Student: The target is a cupin type-2 domain-containing protein from the Patescibacteria group: MQVIRLHDLPQVPASHENQKDPSVLKQILLRREDLALGRIQMINWAILLPGKSFRLHSHEDMEEVFIILGGKAEITVGEEKELLMKGDVVVIPERSIHTMKNVTAKAVTYLVIGIARERGGKTVIV

The starting antibody Fv, numbered sequentially along each chain, is: VH: QVQLQQSGAELMKPGASVKISCKATGYDFEVNYMEWVKQRPGHGLEWIGEIQPLFGKTNYNEKFKGKATFTADTSSNTAYMQLSSLTSEDSAVYYCARLYIGIKYYELYWGQGTSVTVSS VL: DIKMTQSPSSMYASLGERVTITCKASQDIKNLLSWFQQKPGKSPKTLIYRATNLADGVPSRFSGSGSGQDYSLTISSLEYEDMGIYYCLQLYDAPLTFGSGTKLEIK

Backbone model:
């Protein structure tokens, strides 16, 4: 049995952030190396800070699943926009150019699951 | 309302270089891909490659590495393809095409084409 | 590279006839397939995206079907304006690859 305790994990800026003032903080729950089977590349606990948005980016050969655990956020994928709240799930296609904006004064908490095309697929482009 | 306006026909000599432009209107240039396609009679359609204008990231078909070079100017919403060391094999109609990748939609929109003729 | 085998290469059909064009991919392309039409001297026009979805402004007599490796474009009732060359294109993996085309002529 493997147990990951969130409170034991360091909080770091998300890898796609280039600025000193990050909009997203993450704790890495699982990496591909922590899993024996499947195509999951990572599972992260992420926090989008109040009033912030992350930079437009895309991932080659990986789709992402965002699961909103708390707060409200506007996701933009290409030119399509959706308002997400607690319990909502969005699947972000590989190569799609996307961003998310926290439209509230509270942090948005969400899970990020990266899923590769194939076992041993290409790494994430940030 | 999506429009891709390509530069005009080119008559070129062997060994020269040509640069084809593709001006985009009616969509967000930076959050889409620009594809380049070659069409010759009897040889069908061939994908040359693509550029992502926001990141400047290119992906070339191996057959066209060293032949084609992509650039994009986000201030003018214009993509460019340069073909170098032209031969008669490069005589073709060249298309740009916008590839949109979203949650619901995954679509191509085509330019009008640019004829390149390489004379002997 | 993913090979797209398109058939037939050409066909004649009558007005009002049901027409079906097929493409077979050399591997599963996860429905990332486009159908487009090209008329002589004109730019290509996308008809179908993601195998089954009708592009905006395309007449409802056009439809796409299939999954995995096997895909079809159907024109339910042929009209004179439907004359031209039809292509499939897989968008799943680079290099993006095209079917060889189907020339559709009206008797």
């Amino acid at each position: 049995m493997q147990v990951i305790r969130l409170h034991d994990l360091p909080q770091v800026p998300a890898s796609h952030e280039n600025q000193k003032d990050p909009s997203v903080l993450k704790q890495i729950l699982l990496r591909r190396e922590d899993l024996a089977l499947g195509r999951i590349q990572m599972i992260n606990w992420a926090i989008l800070l109040p009033g912030k948005s992350f930079r437009l980016h895309s991932h080659e050969d990986m789709e992402e699943v965002f699961i909103i655990l708390g707060g409200k956020a506007e996701i933009t994928v290409g030119e399509e926009k959706e308002l997400l709240m607690k319990g909502d799930v969005v699947v972000i296609p590989e190569r799609s150019i996307h961003t998310m904006k926290n439209v509230t004064a509270k942090a948005v908490t969400y899970l990020v699951i990266g899923i590769a095309r194939e076992r041993g697929g290409k790494t994430v482009i940030v | 309302q999506v429009q891709l306006q390509q530069s005009g026909a080119e008559l070129m000599k062997p060994g020269a270089s040509v640069k084809i432009s593709c001006k985009a209107t009616g969509y967000d240039f930076e959050v889409n891909y620009m594809e380049w396609v070659k069409q010759r009679p009897g040889h069908g359609l061939e994908w040359i490659g693509e550029i992502q204008p926001l990141f400047g990231k290119t992906n070339y078909n191996e057959k066209f590495k060293g032949k084609a070079t992509f650039t994009a100017d986000t201030s003018s919403n214009t993509a460019y393809m340069q073909l170098s060391s032209l031969t008669s094999e490069d005589s073709a109609v060249y298309y740009c095409a916008r590839l949109y990748i979203g949650i619901k939609y995954y679509e191509l929109y085509w330019g009008q084409g640019t004829s390149v003729t390489v004379s002997s | 590279d993913i090979k797209m085998t398109q058939s037939p290469s050409s066909m004649y059909a009558s007005l009002g006839e049901r027409v079906t064009i097929t493409c077979k991919a050399s591997q599963d392309i996860k429905n990332l397939l486009s159908w487009f039409q090209q008329k002589p001297g004109k730019s290509p026009k996308t008809l179908i995206y993601r195998a089954t979805n009708l592009a905006d402004g395309v007449p409802s007599r056009f439809s796409g079907s299939g999954s995995g490796q096997d895909y079809s474009l159907t024109i339910s009732s042929l009209e004179y304006e439907d004359m031209g060359i039809y292509y499939c294109l897989q968008l799943y993996d680079a290099p993006l690859t095209f079917g060889s085309g189907t020339k559709l002529e009206i008797k």

Tutor: All structures here, and all verdicts on binding, are computed rather than measured.

Student: True or false: heavy-chain Y33W with G102Y would favor binding over the starting design.

Tutor: False; predicted binding falls sharply, and the starting design remains the incumbent. Heavy-chain Tyr33 hydrogen-bonds to the backbone of target Arg95 and packs against Arg95 and Ile97, while heavy-chain Gly102 grazes target Val77, Glu80 and Pro93. The variant has no reliable pose. Both replacements are larger, so crowding is plausible.

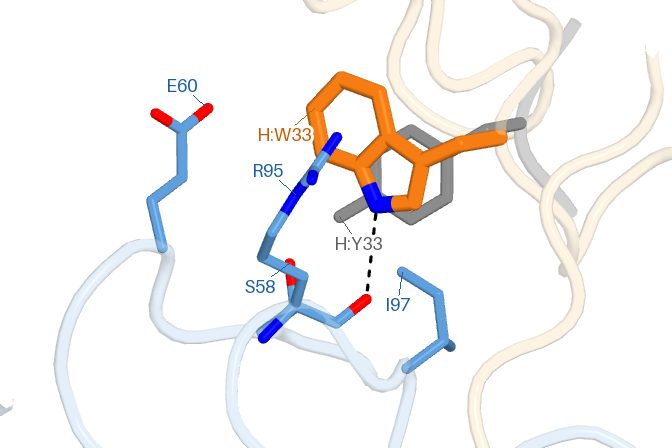
Heavy-chain Y33W near target Arg95 and Ile97, with the old side chain gray, the new orange and target residues blue. Here and below, any dashes link polar atoms that lie close in one sampled model; the text follows the consensus of the predictions, so the two can differ.

Student: Assume heavy-chain V31E, R98S and I101N are introduced. Is binding predicted to drop?

Tutor: Yes, steeply. Heavy-chain Val31 packs on target Leu56, Gly78 and Ile97, Arg98 forms a salt bridge with target Glu79, and Ile101 rests on target Arg95 and Ser96. Making the greasy side chains polar and removing that positive charge could each hurt.

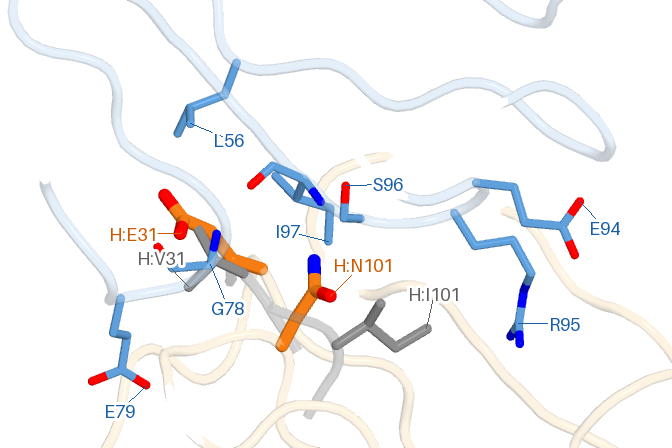
Heavy-chain I101N and V31E, overlaid on the incumbent's pose, near target Leu56, Arg95 and Ile97.

Student: Would swapping the incumbent for heavy-chain Y33M and I101L with light-chain D93S improve our hit?

Tutor: No, a major predicted setback. Methionine lacks heavy-chain Tyr33's hydroxyl, leucine branches differently from isoleucine, and serine cannot keep light-chain Asp93's salt bridge to target Arg117. With no trustworthy pose, their effects stay entangled.

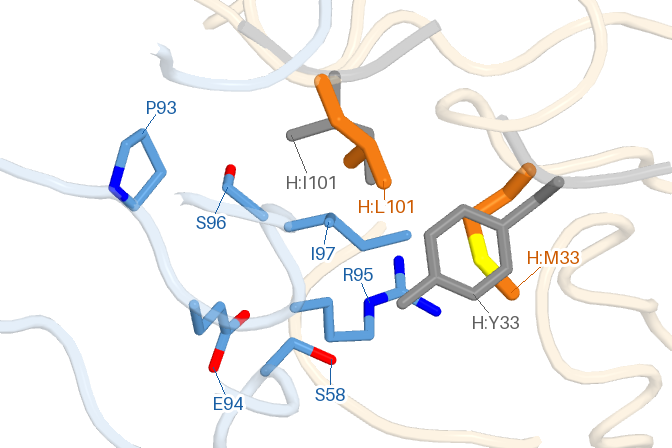
Heavy-chain I101L and Y33M beside target Arg95, Ser96 and Ile97.

Student: Is weaker binding predicted for heavy-chain L54I and Y105N with light-chain D93A?

Tutor: Yes, much weaker binding is predicted. In the incumbent, heavy-chain Leu54 packs on target Leu56 and Tyr105 only brushes target Glu80. The light-chain salt bridge to target Arg117 is removed again, making it a suspect, though never a lone one.

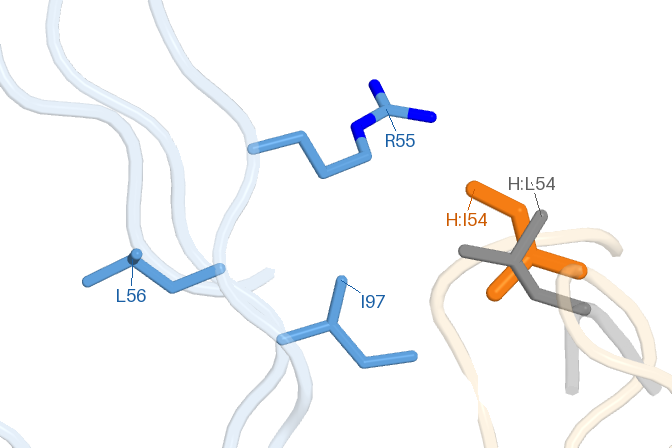
Heavy-chain L54I near target Arg55, Leu56 and Ile97.

Student: If heavy-chain Y33K, Y100F and Y106W were adopted, would they be worth keeping?

Tutor: No, predicted binding declines badly. Heavy-chain Tyr100 lies along target Gly78 to Glu80, hydrogen-bonding to the backbone there and to Glu80's side chain; phenylalanine keeps its ring but loses the hydroxyl. Heavy-chain Lys33 would bring positive charge near target Arg95, which heavy-chain Tyr106 only skims.

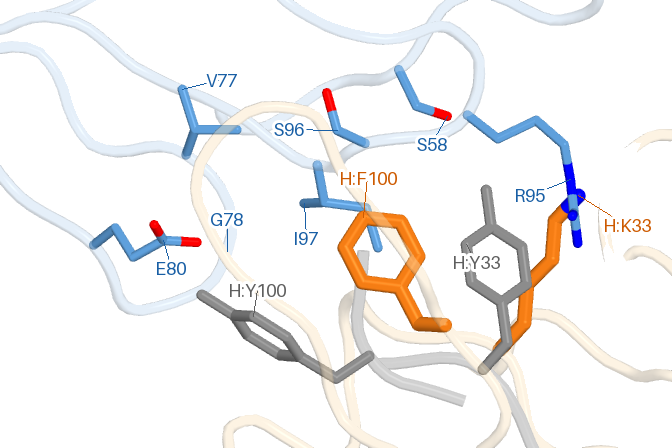
Heavy-chain Y100F and Y33K, overlaid on the incumbent's pose, near target Glu80 and Arg95.

Student: True or false: heavy-chain Y100F with light-chain Y92D would favor binding.

Tutor: False; the pair is predicted to disfavor it strongly. Light-chain Tyr92 packs against target Arg117 and hydrogen-bonds to it through its own backbone. Aspartate offers a complementary charge but little packing surface. Either the lost ring or heavy-chain Tyr100's lost hydroxyl could be responsible.

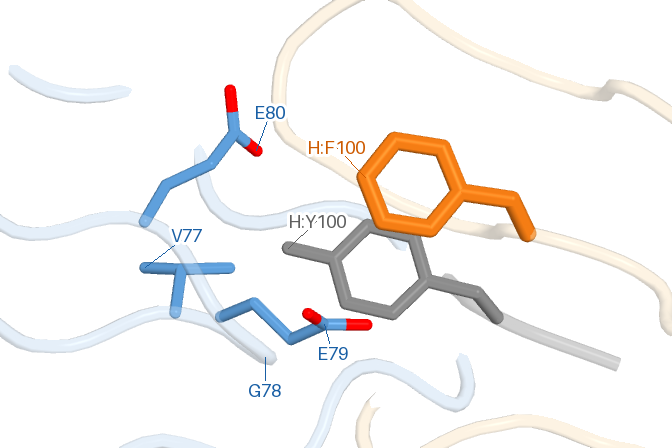
Heavy-chain Y100F beside target Val77, Gly78, Glu79 and Glu80.

Student: Assume heavy-chain Y27S, G102Y and I103Q go in. Is binding predicted to drop?

Tutor: Yes, a long way, and no dependable pose emerges. Heavy-chain Tyr27 hardly reaches target Glu79, but Ile103 packs on target Val77, a hydrophobic contact that glutamine probably suits poorly. Replacing heavy-chain Gly102 may also deprive CDR-H3 of room or flexibility.

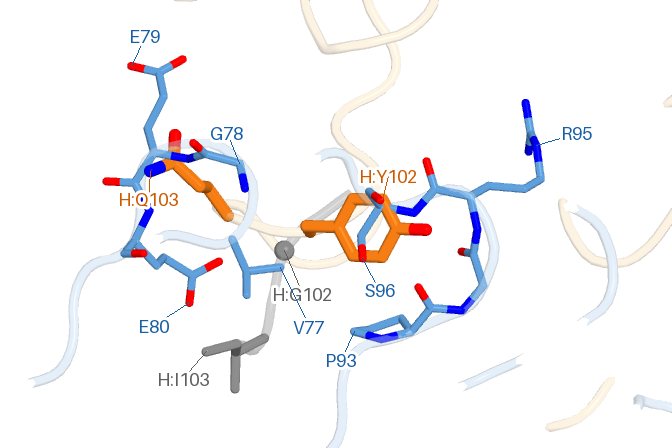
Heavy-chain G102Y and I103Q, overlaid on the incumbent's pose, near target Val77, Glu80 and Pro93.

Student: Would trading the incumbent for heavy-chain Y33Q, E50Y and Y100R be an improvement?

Tutor: No, the models indicate a severe setback. Heavy-chain Glu50 forms a salt bridge with target Arg95, which tyrosine cannot do. Arginine at heavy-chain 100 might seem suited to the target's glutamates, but any benefit fails to rescue a variant that also loses the rings at 33 and 100.

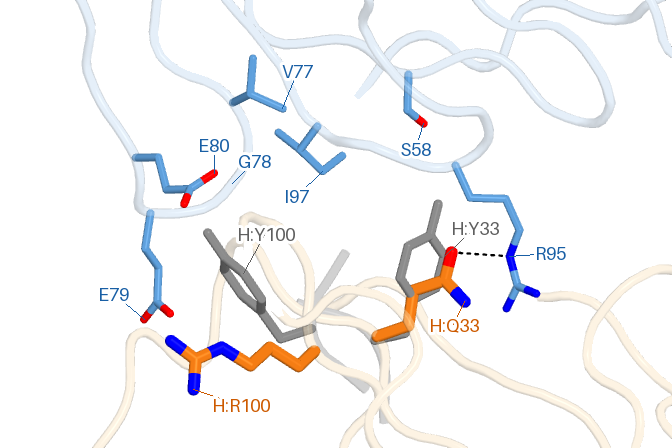
Heavy-chain Y100R and Y33Q near target Glu79, Glu80 and Arg95.

Student: Would one expect heavy-chain N32Y, L99W and Y100N to bind less well?

Tutor: Yes, far weaker binding is predicted. Heavy-chain Asn32 hydrogen-bonds to target Glu79, and Leu99 sits at the fringe of target Arg95. Enlarging both while shortening heavy-chain Tyr100 may spoil the fit, although the variant's placement is too uncertain to tell.

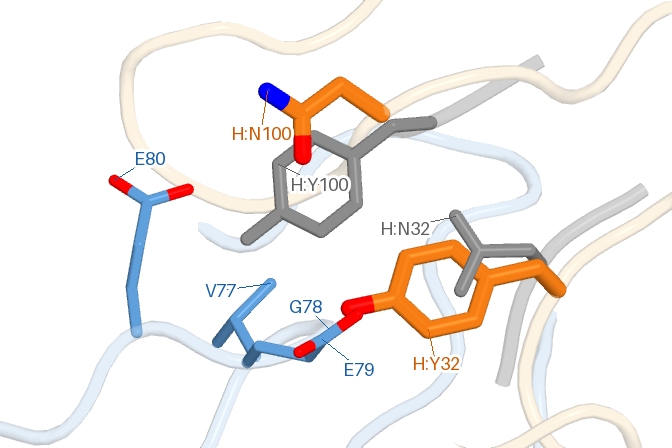
Heavy-chain Y100N and N32Y, overlaid on the incumbent's pose, beside target Val77 through Glu80.

Student: Would heavy-chain V31W, E35R and I101N be worth keeping?

Tutor: No, computed binding declines heavily. Tryptophan may overfill heavy-chain Val31's spot by target Leu56 and Ile97, and asparagine gives up Ile101's hydrophobic surface. Heavy-chain Glu35 only just meets target Arg95, but reversing its charge could introduce repulsion.

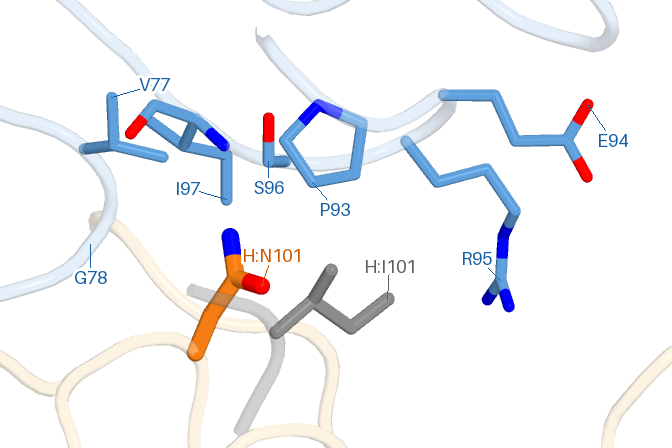
Heavy-chain I101N, overlaid on the incumbent's pose, near target Pro93, Arg95 and Ser96.

Student: True or false: light-chain A94F with L96Y would favor binding.

Tutor: True, by prediction, and this variant becomes the incumbent. Neither original CDR-L3 residue has a steady target contact. Now light-chain Phe94 packs on target Arg95 and Tyr96 hydrogen-bonds to it, while heavy-chain Ile101 gains packing on target Pro93. Aromatic rings suit arginine's flat, charged end, so enclosing it more fully probably helps, though neither mutation is tested alone.

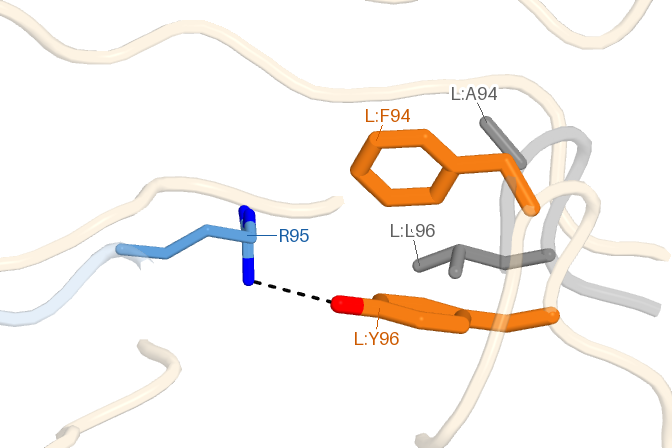
Light-chain A94F and L96Y around target Arg95.

Student: Assume heavy-chain E30V, Y33M and K57N are added. Is binding predicted to drop?

Tutor: Yes, drastically. Heavy-chain Glu30 scarcely contacts target Ile97, but Lys57 makes a salt bridge with target Glu60, which neutral asparagine forfeits. Heavy-chain Tyr33's hold on target Arg95 goes too, and the new light-chain aromatics do not preserve a credible pose.

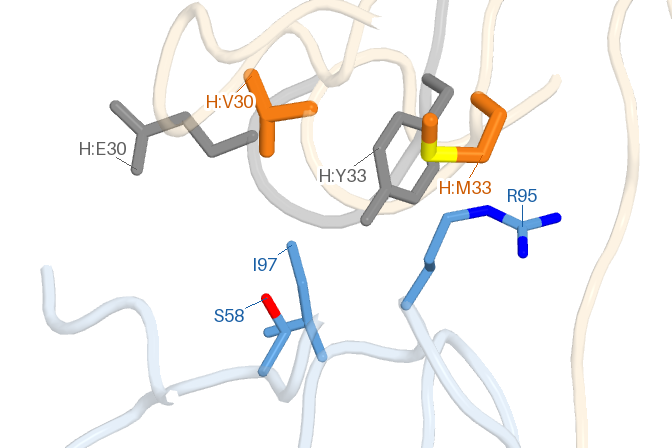
Heavy-chain Y33M and E30V near target Ser58, Arg95 and Ile97.

Student: Would switching to heavy-chain Y27P, I101V and Y106L improve our hit?

Tutor: No, a large predicted setback. Valine shortens heavy-chain Ile101, which packs on target Pro93, Arg95 and Ser96. Both tyrosines are peripheral, so the contacts hardly explain so big a fall; proline or the missing rings might disturb the antibody's own loops.

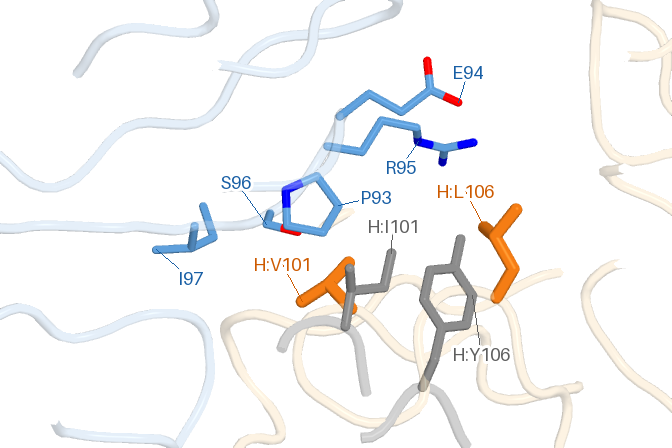
Heavy-chain I101V and Y106L near target Pro93, Arg95 and Ser96.

Student: Is weaker binding predicted for heavy-chain E30R, I103L and Y105R?

Tutor: No, better binding is predicted, and all three carry forward. Heavy-chain Leu103 keeps isoleucine's packing on target Val77 and backbone hydrogen bond to target Glu80, and adds packing on Glu80. Heavy-chain Arg30 grazes target Leu56 instead of Ile97, and Arg105 only brushes target Glu80, where tyrosine was packing.

There are losses too: heavy-chain Tyr100's hydrogen bond to target Val77's backbone, Ile101's packing on target Pro93, and Lys104's backbone hydrogen bond to target Glu80. The contacts don't clearly explain the gain; extra positive charge near an acidic surface may contribute.

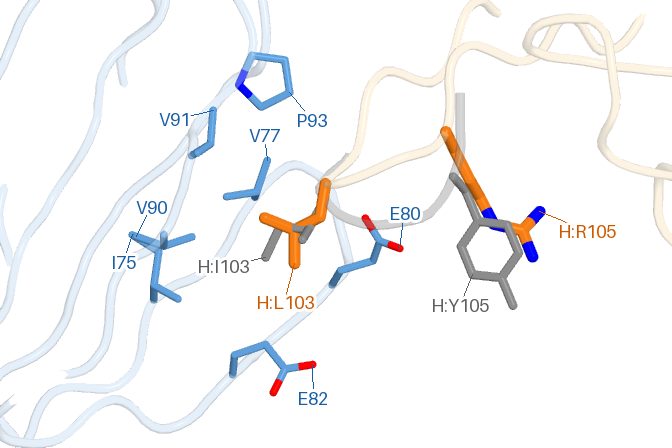
Heavy-chain I103L and Y105R near target Val77, Glu80 and Glu82.

Student: If heavy-chain K104R and L108F with light-chain L32K were adopted, would they be worth keeping?

Tutor: Yes, predicted binding improves, and they stay. Heavy-chain Lys104 only skims target Glu80, whereas Arg104 restores the backbone hydrogen bond and forms a salt bridge with target Glu82. Heavy-chain Arg105 now packs on target Glu80. Light-chain Lys32, where leucine had no steady contact, pairs with target Glu94 despite sitting near the like charge of target Arg117. Heavy-chain 108 makes no lasting target contact either way. The new salt bridges are the likeliest explanation.

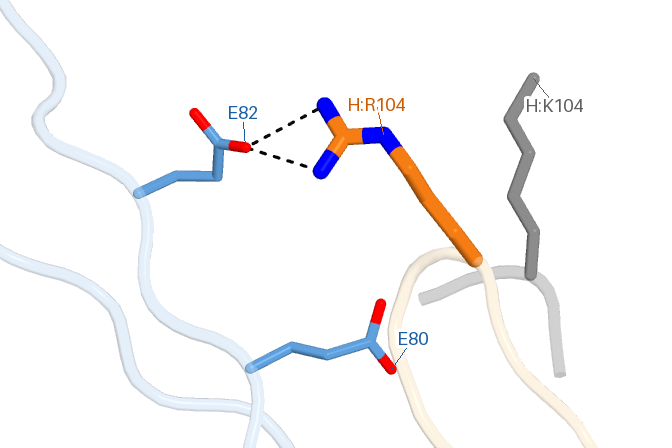
Heavy-chain K104R beside target Glu80 and Glu82.

Student: Which design comes out best?

Tutor: This one, combining rounds 11, 14 and 15: VH: QVQLQQSGAELMKPGASVKISCKATGYDFRVNYMEWVKQRPGHGLEWIGEIQPLFGKTNYNEKFKGKATFTADTSSNTAYMQLSSLTSEDSAVYYCARLYIGLRRYEFYWGQGTSVTVSS VL: DIKMTQSPSSMYASLGERVTITCKASQDIKNKLSWFQQKPGKSPKTLIYRATNLADGVPSRFSGSGSGQDYSLTISSLEYEDMGIYYCLQLYDFPYTFGSGTKLEIK

It is predicted to bind far better than the start, with moderate confidence in its interface.

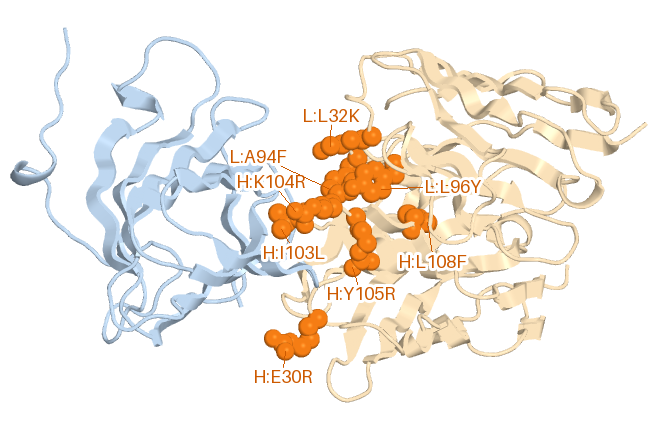
The final complex, target pale blue and binder pale orange, with side chains that differ from the start as orange spheres.

Student: What does this target want from a binder?

Tutor: The predictions favor surrounding target Arg95 with aromatics and an acid: heavy-chain Tyr33 and Glu50 and light-chain Phe94 and Tyr96, with heavy-chain Ile101 alongside. Target Glu79, Glu80 and Glu82 suit hydrogen-bond donors and positive charges, namely heavy-chain Asn32, Arg98, Tyr100 and Arg104.

Hydrophobic heavy-chain Val31, Leu54 and Phe55 cover the patch around target Leu56 and Ile97, and Leu103 covers target Val77. Further charge pairs join heavy-chain Lys57 to target Glu60, light-chain Lys32 to target Glu94, and light-chain Asp93 to target Arg117.

The predictions disfavor every variant that replaces heavy-chain Tyr33, Tyr100, Ile101 or Gly102, or removes an existing salt bridge. Mutations always come in groups, so blame on any single position is an inference. What fares better is keeping that core and adding complementary side chains at its edges.